Engineer: What is the target?

Analyst: It is an NADPH-dependent FMN reductase-like domain-containing protein from a Flavobacteriales bacterium, and the binder is a nanobody. A computational model supplies both the structures and the changes in binding, so nothing here is measured.

Engineer: These are the sequences, with the nanobody numbered sequentially along its chain.

Target: MKKVVLISTSLSATSKSASLIQSAAEQLKTAELIDLRQLSIPFCDGRKIEDYSKEIQLLFKTIEEADALVFGFPIYCYSISGVLKNFIDIFSHAMNGKRFGICAAAGSKLSYLAIADLHKIMQFQSNAIGVHPAVVADYTDFENDKPSLDIKERIQRMIAEL

Starting nanobody: QVQLQESGGGVVGPGGSLRLACAFSGRTDNLERMAWFRQTPGEERDFVAAIYVIIGATSYGDFVEGRFTITRDNAKNTVNLQMNFLKPEDTADYYCAASESHRWNGPWDYWGQGTQVTVSS

In silico complex, binder last:
Amino acid sequence: MKKVVLISTSLSATSKSASLIQSAAEQLKTAELIDLRQLSIPFCDGRKIEDYSKEIQLLFKTIEEADALVFGFPIYCYSISGVLKNFIDIFSHAMNGKRFGICAAAGSKLSYLAIADLHKIMQFQSNAIGVHPAVVADYTDFENDKPSLDIKERIQRMIAEL
Amino acid sequence: QVQLQESGGGVVGPGGSLRLACAFSGRTDNLERMAWFRQTPGEERDFVAAIYVIIGATSYGDFVEGRFTITRDNAKNTVNLQMNFLKPEDTADYYCAASESHRWNGPWDYWGQGTQVTVSS
């Protein structure tokens, strides 16, 4: 049985990407959801993980023990969010060799640029493998603030590849 | 050395809400995870929800389907279970558990005595 850790990186109270990753968590049998709105993650400053707080060290251990990851984020400026980038800057060594899925909220048709950036970052930094399909949703993909049936099916296909 | 006491159980109609609380005391510095389980007579305990005490990571049993929320309250030394949209199938004794193991599938070392939740028409 695979342990999947899902990391929700949006800081918005009304986040669409948080809705996507919540839907993904509900489709998994062994999921743990980490909501970065509830944590105090500092900017990466190049220190070793053991020089950070106990909270950061425990988070590193939780990610390291996961069999697979899912990242939830808004697409900002044609790329991954700064929050997600900083998370990777701190925790990348806990992610070595893992498979990962993508749940991204998009406002533009150039969303593939962000997906390509994340694949590049994870492949070269952590030797991590992004699974297909990536789940990318815009405002039309939500019904009553929940992902549409088509998006839920795409989430299911992503989960099957973890 | 760790004591767990549940409260908040009771009787509610279908679609109703209840909030369970688990107060913990004693030598709690080594606790890593807390959870809620439920049990109907003659059946095995079912996993309801868990939370990592320090990092707040949460997990839920399949039957929860977004209806329940586990939270921690460090000021009151409690872990709470908000239960919404209750169904007759949710009728059970609800138990709080705590673990000193960081492993998600590690043992549950301490248990409360339980609180009854009844969902009736």
């Amino acid at each position: 049985m695979k342990k999947v850790v899902l990391i929700s990186t949006s800081l918005s109270a009304t986040s669409k990407s948080a809705s996507l990753i919540q839907s993904a968590a509900e489709q998994l049998k062994t999921a743990e959801l980490i909501d970065l709105r509830q944590l105090s993650i500092p900017f990466c400053d190049g220190r070793k993980i053991e020089d950070y707080s106990k909270e950061i060290q425990l988070l590193f251990k939780t990610i390291e023990e996961a069999d697979a990851l899912v990242f939830g984020f808004p697409i900002y400026c044609y790329s991954i969010s700064g929050v997600l980038k900083n998370f990777i800057d701190i925790f990348s060594h806990a992610m070595n060799g893992k498979r990962f899925g993508i749940c991204a909220a998009a406002g533009s048709k150039l969303s593939y640029l962000a997906i390509a950036d994340l694949h590049k970052i994870m492949q070269f930094q952590s030797n991590a493998i992004g699974v297909h399909p990536a789940v990318v949703a815009d405002y039309t993909d939500f019904e009553n603030d929940k992902p549409s049936l088509d998006i839920k099916e795409r989430i299911q296909r992503m989960i099957a590849e973890l | 050395q760790v004591q767990l006491q549940e409260s908040g159980g009771g009787v509610v109609g279908p679609g109703g809400s209840l909030r369970l609380a688990c107060a913990f005391s004693g030598r709690t510095d080594n606790l890593e995870r807390m959870a809620w389980f439920r049990q109907t007579p003659g059946e095995e305990r079912d996993f309801v929800a868990a939370i990592y005490v320090i990092i707040g990571a949460t997990s839920y049993g399949d039957f929860v389907e977004g209806r329940f929320t586990i939270t921690r309250d460090n000021a009151k030394n409690t872990v709470n279970l908000q239960m919404n949209f209750l169904k007759p199938e949710d009728t059970a004794d609800y138990y709080c558990a705590a673990s000193e193991s960081h492993r998600w599938n590690g043992p549950w070392d301490y248990w409360g005595q339980g609180t009854q939740v009844t969902v009736s028409s």

Where is the site?

Analyst: It spans a target helix bearing Glu55, Leu58, Leu59, Lys61 and Thr62, and a neighboring strand bearing Glu32 and Leu33, with Lys3 and Thr30 nearby. The nanobody approaches through its CDR2 and CDR3 loops.

Engineer: The first mutant combines Glu32→Gln in CDR1 with His102→Phe in CDR3. The binder's Glu32 grazes target Leu58, while His102 lies against target Leu58 and Lys61 and hydrogen-bonds to Thr62. What happens?

Analyst: It is a much poorer predicted binder, with no reliable placement on the target. Phenylalanine cannot make that hydrogen bond, but neither replacement can be singled out. The starting design remains the running best.

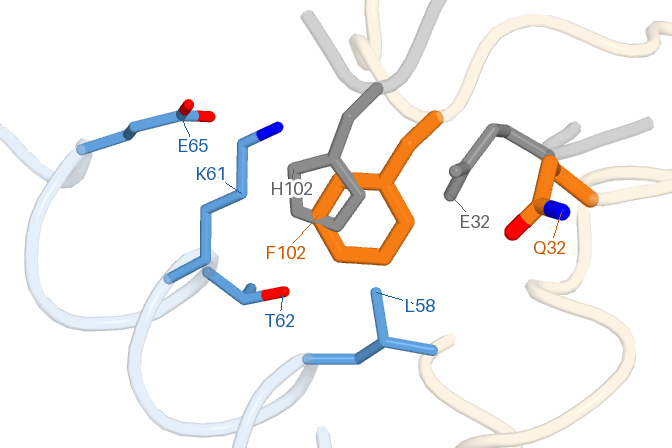
His102→Phe and Glu32→Gln near target Leu58, Lys61, Thr62 and Glu65, with old side chains gray, new ones orange and target residues blue. In every panel, a dashed line is a polar contact in that particular model; the discussion ignores those that don't recur across predictions.

Engineer: What about Ile55→Tyr with Thr58→Arg, both in CDR2? Ile55 rests on target Leu58, Leu59 and Thr62, and Thr58 hydrogen-bonds backbone to backbone with target Leu33.

Analyst: The calculation strongly disfavors the pair and finds no convincing arrangement. Tyrosine may be too bulky for that leucine patch, though arginine could also contribute.

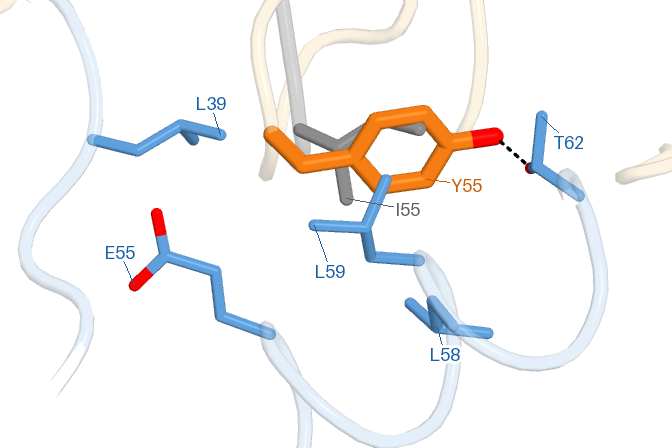
Ile55→Tyr near target Leu39, Glu55, Leu58, Leu59 and Thr62.

Engineer: Next is Glu32→Tyr with Trp104→Leu. The binder's Glu32 only brushes target Leu58, while Trp104 in CDR3 covers target Lys3 and Thr30.

Analyst: This is predicted to impair binding severely, leaving the docking uncertain. Leucine plausibly cannot replace tryptophan's broad, flat surface, but the tyrosine's effect is not separated.

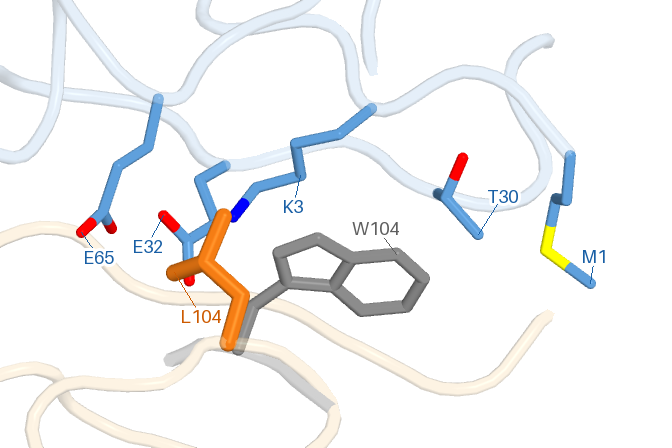
Trp104→Leu, overlaid on the earlier pose, near target Met1, Lys3, Thr30, Glu32 and Glu65.

Engineer: And Ile55→Thr with Arg103→Lys? Ile55 sits on the target's leucine patch, and Arg103 in CDR3 has no consistent partner.

Analyst: The modelled interface deteriorates sharply, and no dependable complex emerges. Lysine keeps the charge, so suspicion falls on threonine, which offers the leucines a smaller, more polar side chain.

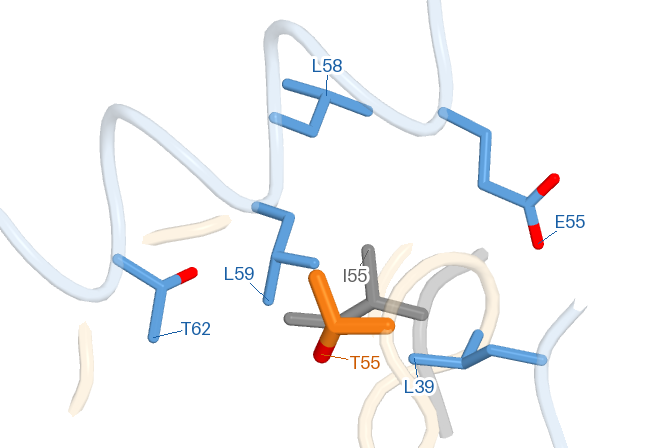
Ile55→Thr near target Leu39, Glu55, Leu58, Leu59 and Thr62.

Engineer: How about Tyr52→Asp with Ile54→Glu in CDR2? Tyr52 leans on target Glu32, and Ile54 on target Glu55 and Leu58.

Analyst: It is a far poorer predicted binder, without a settled position. Both replacements put negative charge where the old residues meet target glutamates, so repulsion is a likely cause.

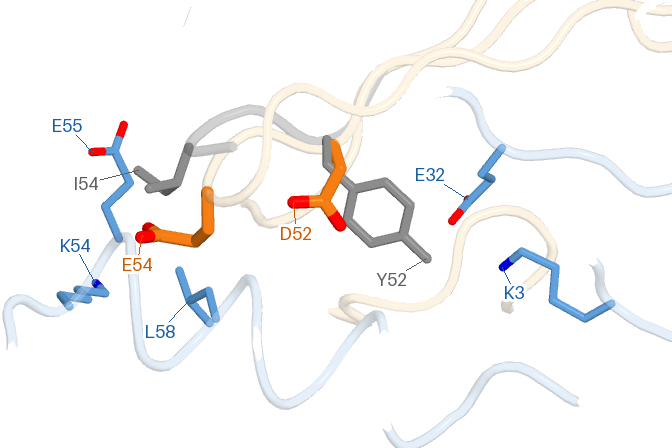
Ile54→Glu and Tyr52→Asp, overlaid on the earlier pose, near target Lys3, Glu32, Lys54, Glu55 and Leu58.

Engineer: At those same positions, facing target Glu32, Glu55 and Leu58, what do Tyr52→Arg and Ile54→Val do?

Analyst: They are predicted to boost binding greatly, and both enter the running best. Arg52 forms a salt bridge with target Glu32 and a hydrogen bond to Thr62, while Val54 keeps isoleucine's contacts. Binder Ala57 now meets target Glu32, and His102 shifts its hydrogen bond from target Thr62 to Glu65. Complementary charge probably helps, although valine's share is unknown.

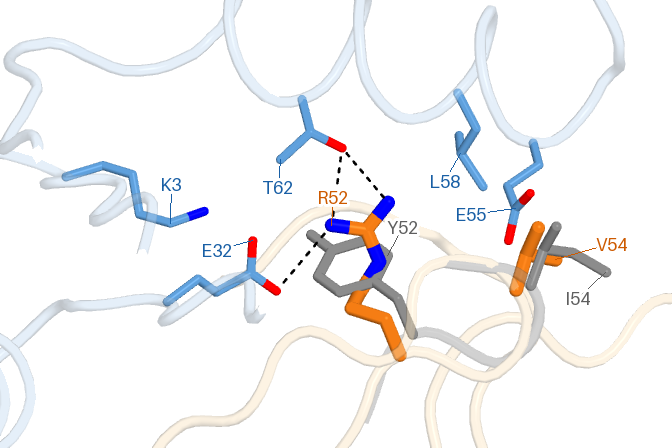
Ile54→Val and Tyr52→Arg near target Lys3, Glu32, Glu55, Leu58 and Thr62.

Engineer: On that background, what about Glu32→Gln alone? The binder's glutamate still just skims target Leu58.

Analyst: The modelled interface improves, so Gln32 joins the running best. It hardly touches Leu58 either, but binder Ile55 now reaches target Leu39. His102 returns its hydrogen bond to target Thr62, while Arg52 rests against that threonine instead of bonding to it. Removing a negative charge near an acidic surface may help, though Gln32's own contact explains little.

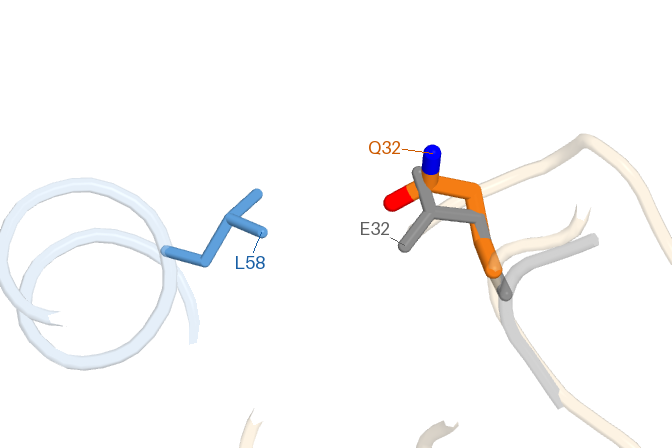
Binder Glu32→Gln near target Leu58.

Engineer: Now Ile55→Met with Thr58→Trp. Ile55 contacts target Leu39, Leu58, Leu59 and Thr62, and Thr58 has its backbone bond to Leu33.

Analyst: Predicted binding is greatly diminished. Trp58 keeps the bond and lies against target Gln22 and Leu33, but Met55 misses Leu39, and binder Arg52 comes close to the similarly charged target Lys3. Flexible methionine may fit less snugly than branched isoleucine, or tryptophan may shift the loop.

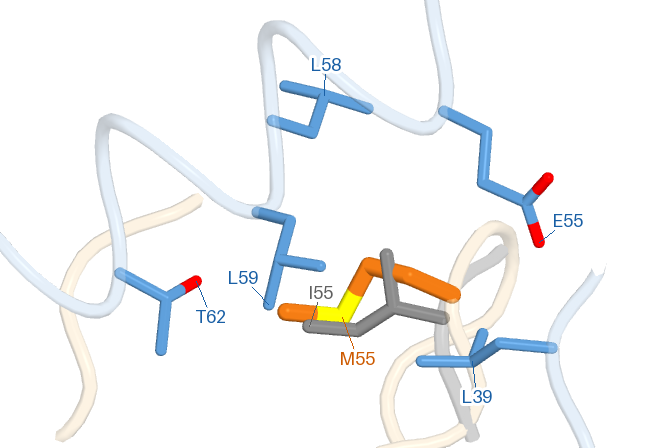
Ile55→Met near target Leu39, Glu55, Leu58, Leu59 and Thr62.

Engineer: What of Ala57→Leu with His102→Leu? Ala57 in CDR2 nestles against target Glu32 and Ile34. His102 touches target Leu58, Lys61 and Thr62, hydrogen-bonding to the last.

Analyst: The calculation heavily disfavors this mutant and cannot place it reliably. Leu57 may crowd the strand, and Leu102 gives up both a ring and hydrogen bonding. Either could matter.

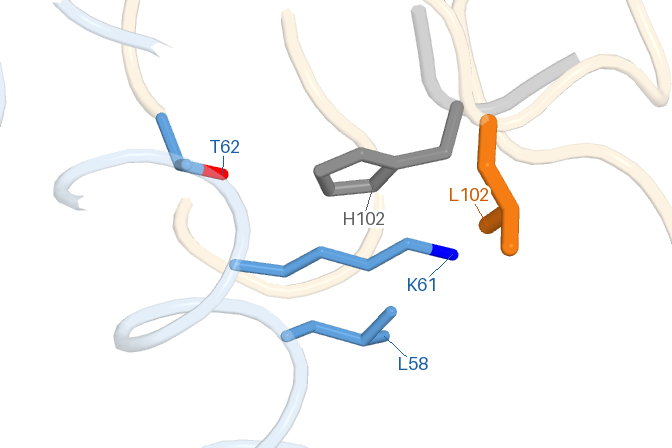
His102→Leu, overlaid on the earlier pose, near target Leu58, Lys61 and Thr62.

Engineer: And Val54→Lys with Thr58→Ile? Val54 contacts target Glu55 and Leu58, and Thr58 pairs with Leu33's backbone.

Analyst: It is a poorer predicted binder. Lys54 keeps Leu58 but loses Glu55, despite their opposite charges. Ile58 retains the backbone bond and rests on Leu33, and binder Ser59 gains target Glu32. However, Ile55 loses target Leu39 and Leu58, and Ala57 loses Glu32, suggesting that CDR2 sits less well.

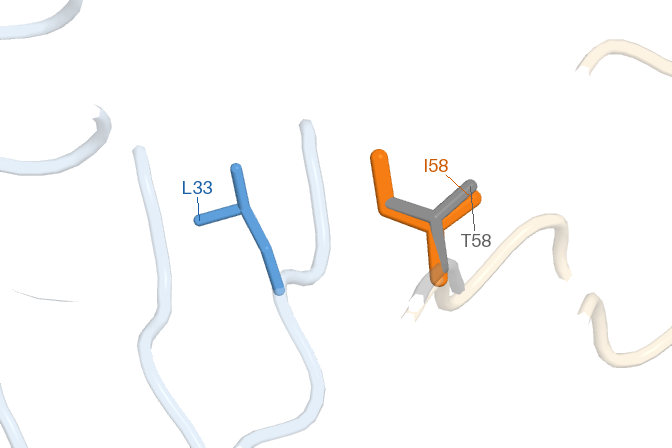
Thr58→Ile near target Leu33.

Engineer: Next comes Ser59→Gly with His102→Thr. Ser59 in CDR2 brushes target Ala31 and Glu32, while His102 lies along target Leu58, Lys61 and Thr62.

Analyst: These are predicted to impair binding. Gly59 stays peripheral, and Thr102 merely grazes target Leu58 and Glu65, without the bond to Thr62. Binder Ile55 also loses target Leu58, and Ala57 loses Glu32 and Ile34. Threonine seems too short here, though glycine may also loosen CDR2.

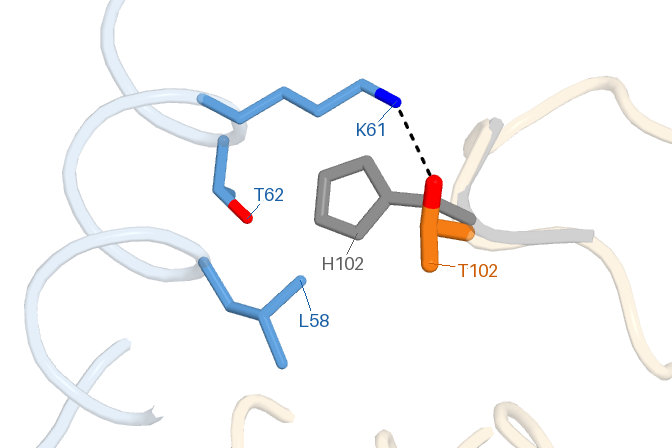
His102→Thr near target Leu58, Lys61 and Thr62.

Engineer: What does Ala57→His do alone, where alanine meets target Glu32 and Ile34?

Analyst: The modelled interface deteriorates drastically, with no trustworthy arrangement left. This time the effect belongs to one replacement, and the likely reason is that a ring cannot fit where a methyl group sits against the strand.

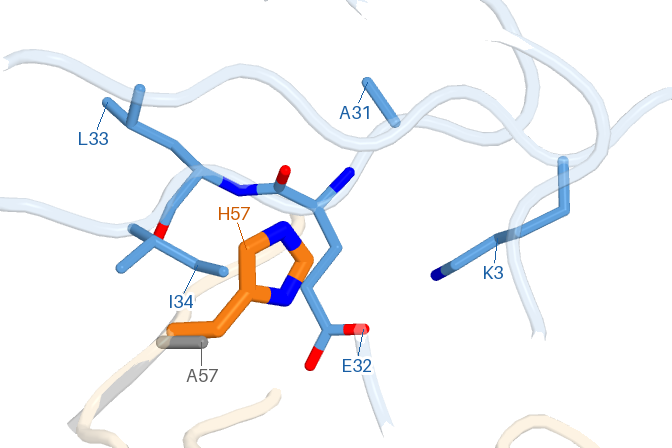
Ala57→His, overlaid on the earlier pose, near target Lys3, Ala31, Glu32, Leu33 and Ile34.

Engineer: How about His102→Phe with Arg103→Glu? His102 has its helix contacts and bond to target Thr62, while Arg103 now grazes target Glu65.

Analyst: Predicted binding is about unchanged, so the running best stands. Phe102 covers target Leu58, Lys61, Thr62 and Glu65. Glu103 sits near the like-charged Glu65, and binder Ala57 loses target Ile34. Ring packing may compensate for the missing hydrogen bond, although the two replacements could offset each other. The first mutant's result therefore has no simple explanation in Phe102 or Gln32 alone.

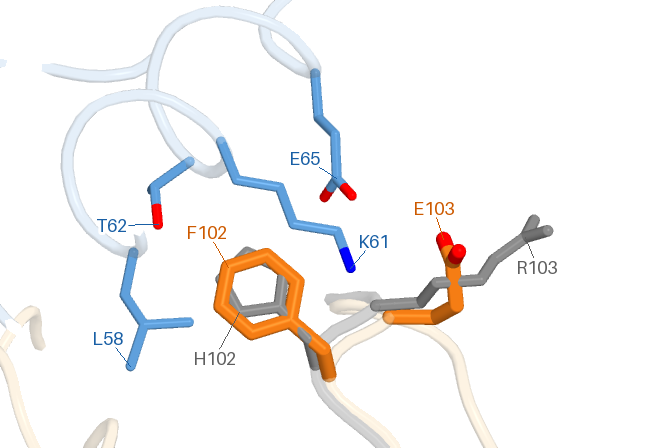
His102→Phe and Arg103→Glu near target Leu58, Lys61, Thr62 and Glu65.

Engineer: And Ala57→Glu with Thr58→Arg? Ala57 adjoins target Glu32 and Ile34, and Thr58 holds Leu33's backbone.

Analyst: The pair is strongly disfavored by the calculation, which yields no credible docking. Glu57 would add bulk and negative charge beside target Glu32. That fits the idea of limited room, but Arg58 may contribute too.

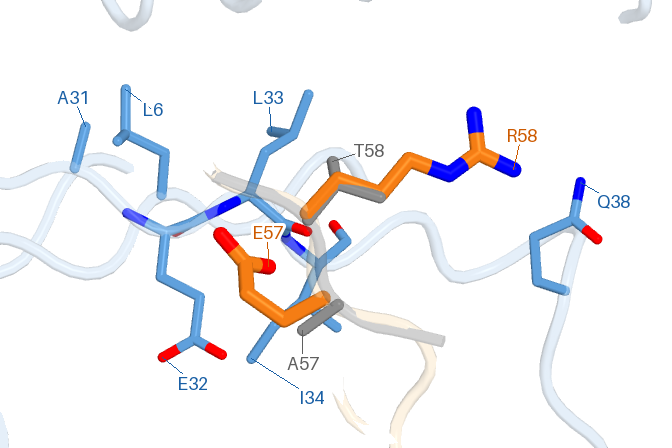
Ala57→Glu and Thr58→Arg, overlaid on the earlier pose, near target Leu6, Ala31, Glu32, Leu33, Ile34 and Gln38.

Engineer: What about Arg103→Lys by itself, with arginine only skimming target Glu65?

Analyst: The calculation is essentially indifferent, and Arg103 stays. Lysine keeps the charge and the same faint contact. That points toward Thr55 as the problem in the earlier pairing, though the background differs.

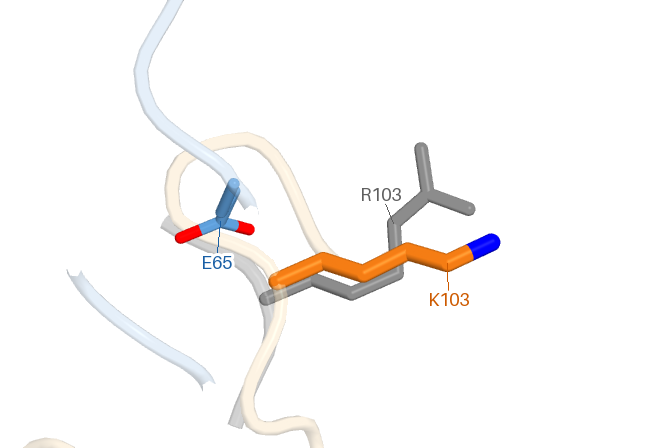
Arg103→Lys near target Glu65.

Engineer: Then Val54→Ile with Arg103→Gly? Val54 rests on target Glu55 and Leu58, and Arg103 brushes Glu65.

Analyst: This is predicted to diminish binding. Ile54 adds target Lys54 and binder Trp104 gains target Glu32, but Gly103 has no steady contact and Ile55 loses target Leu39. The larger isoleucine may nudge its neighbor, or glycine may make CDR3 too flexible.

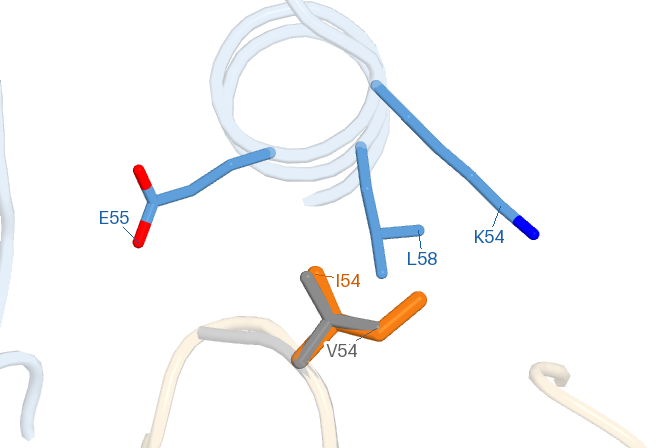
Val54→Ile near target Lys54, Glu55 and Leu58.

Engineer: And Ile55→Pro with Ser59→Asn? Ile55 sits among target Leu39, Leu58, Leu59 and Thr62, while Ser59 lightly touches Ala31 and Glu32.

Analyst: It is a much poorer predicted binder, with no clear placement. Proline probably sacrifices packing and constrains the loop, though asparagine's part is not isolated.

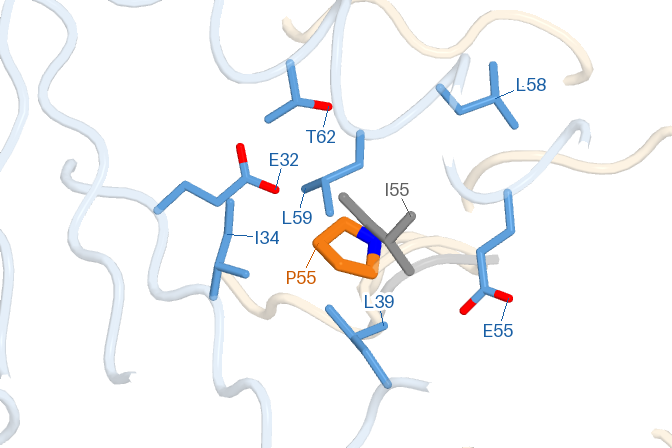
Ile55→Pro near target Glu32, Ile34, Leu39, Glu55, Leu58, Leu59 and Thr62.

Engineer: Which design is best overall?

Analyst: The one carrying Glu32→Gln, Tyr52→Arg and Ile54→Val. It is a far better predicted binder than the start, with a confidently modelled interface.

Final nanobody: QVQLQESGGGVVGPGGSLRLACAFSGRTDNLQRMAWFRQTPGEERDFVAAIRVVIGATSYGDFVEGRFTITRDNAKNTVNLQMNFLKPEDTADYYCAASESHRWNGPWDYWGQGTQVTVSS

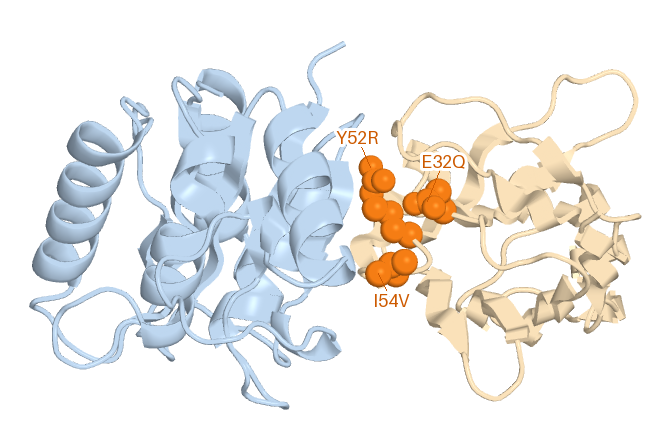
The whole final complex, with the target pale blue, the binder pale orange and side chains that differ from the start as orange spheres.

Engineer: So what does this target want from a binder?

Analyst: The predictions favor positive charge facing its glutamates and compact hydrophobic residues on its leucines. In the final model, binder Arg52 forms salt bridges with target Glu32 and Glu65, and framework Asp62 forms one with target Lys29. Val54 meets target Glu55 and Leu58, while Ile55 fills the patch of Leu39, Leu58, Leu59 and Thr62. Tiny Ala57 and the backbone of Thr58 hold the target strand.

In CDR3, they favor a ring at 102 against the helix, histidine or perhaps phenylalanine, and Trp104 over target Lys3, Thr30 and Glu65. Position 103 accepts lysine, and neutral glutamine is preferred to glutamate at binder position 32.

They argue against enlarging Ala57, putting acids at 52 and 54, replacing Ile55 or Thr58, and shrinking residues 102 or 104. Apart from Ala57, those cautions rest on paired replacements, so each is less certain on its own.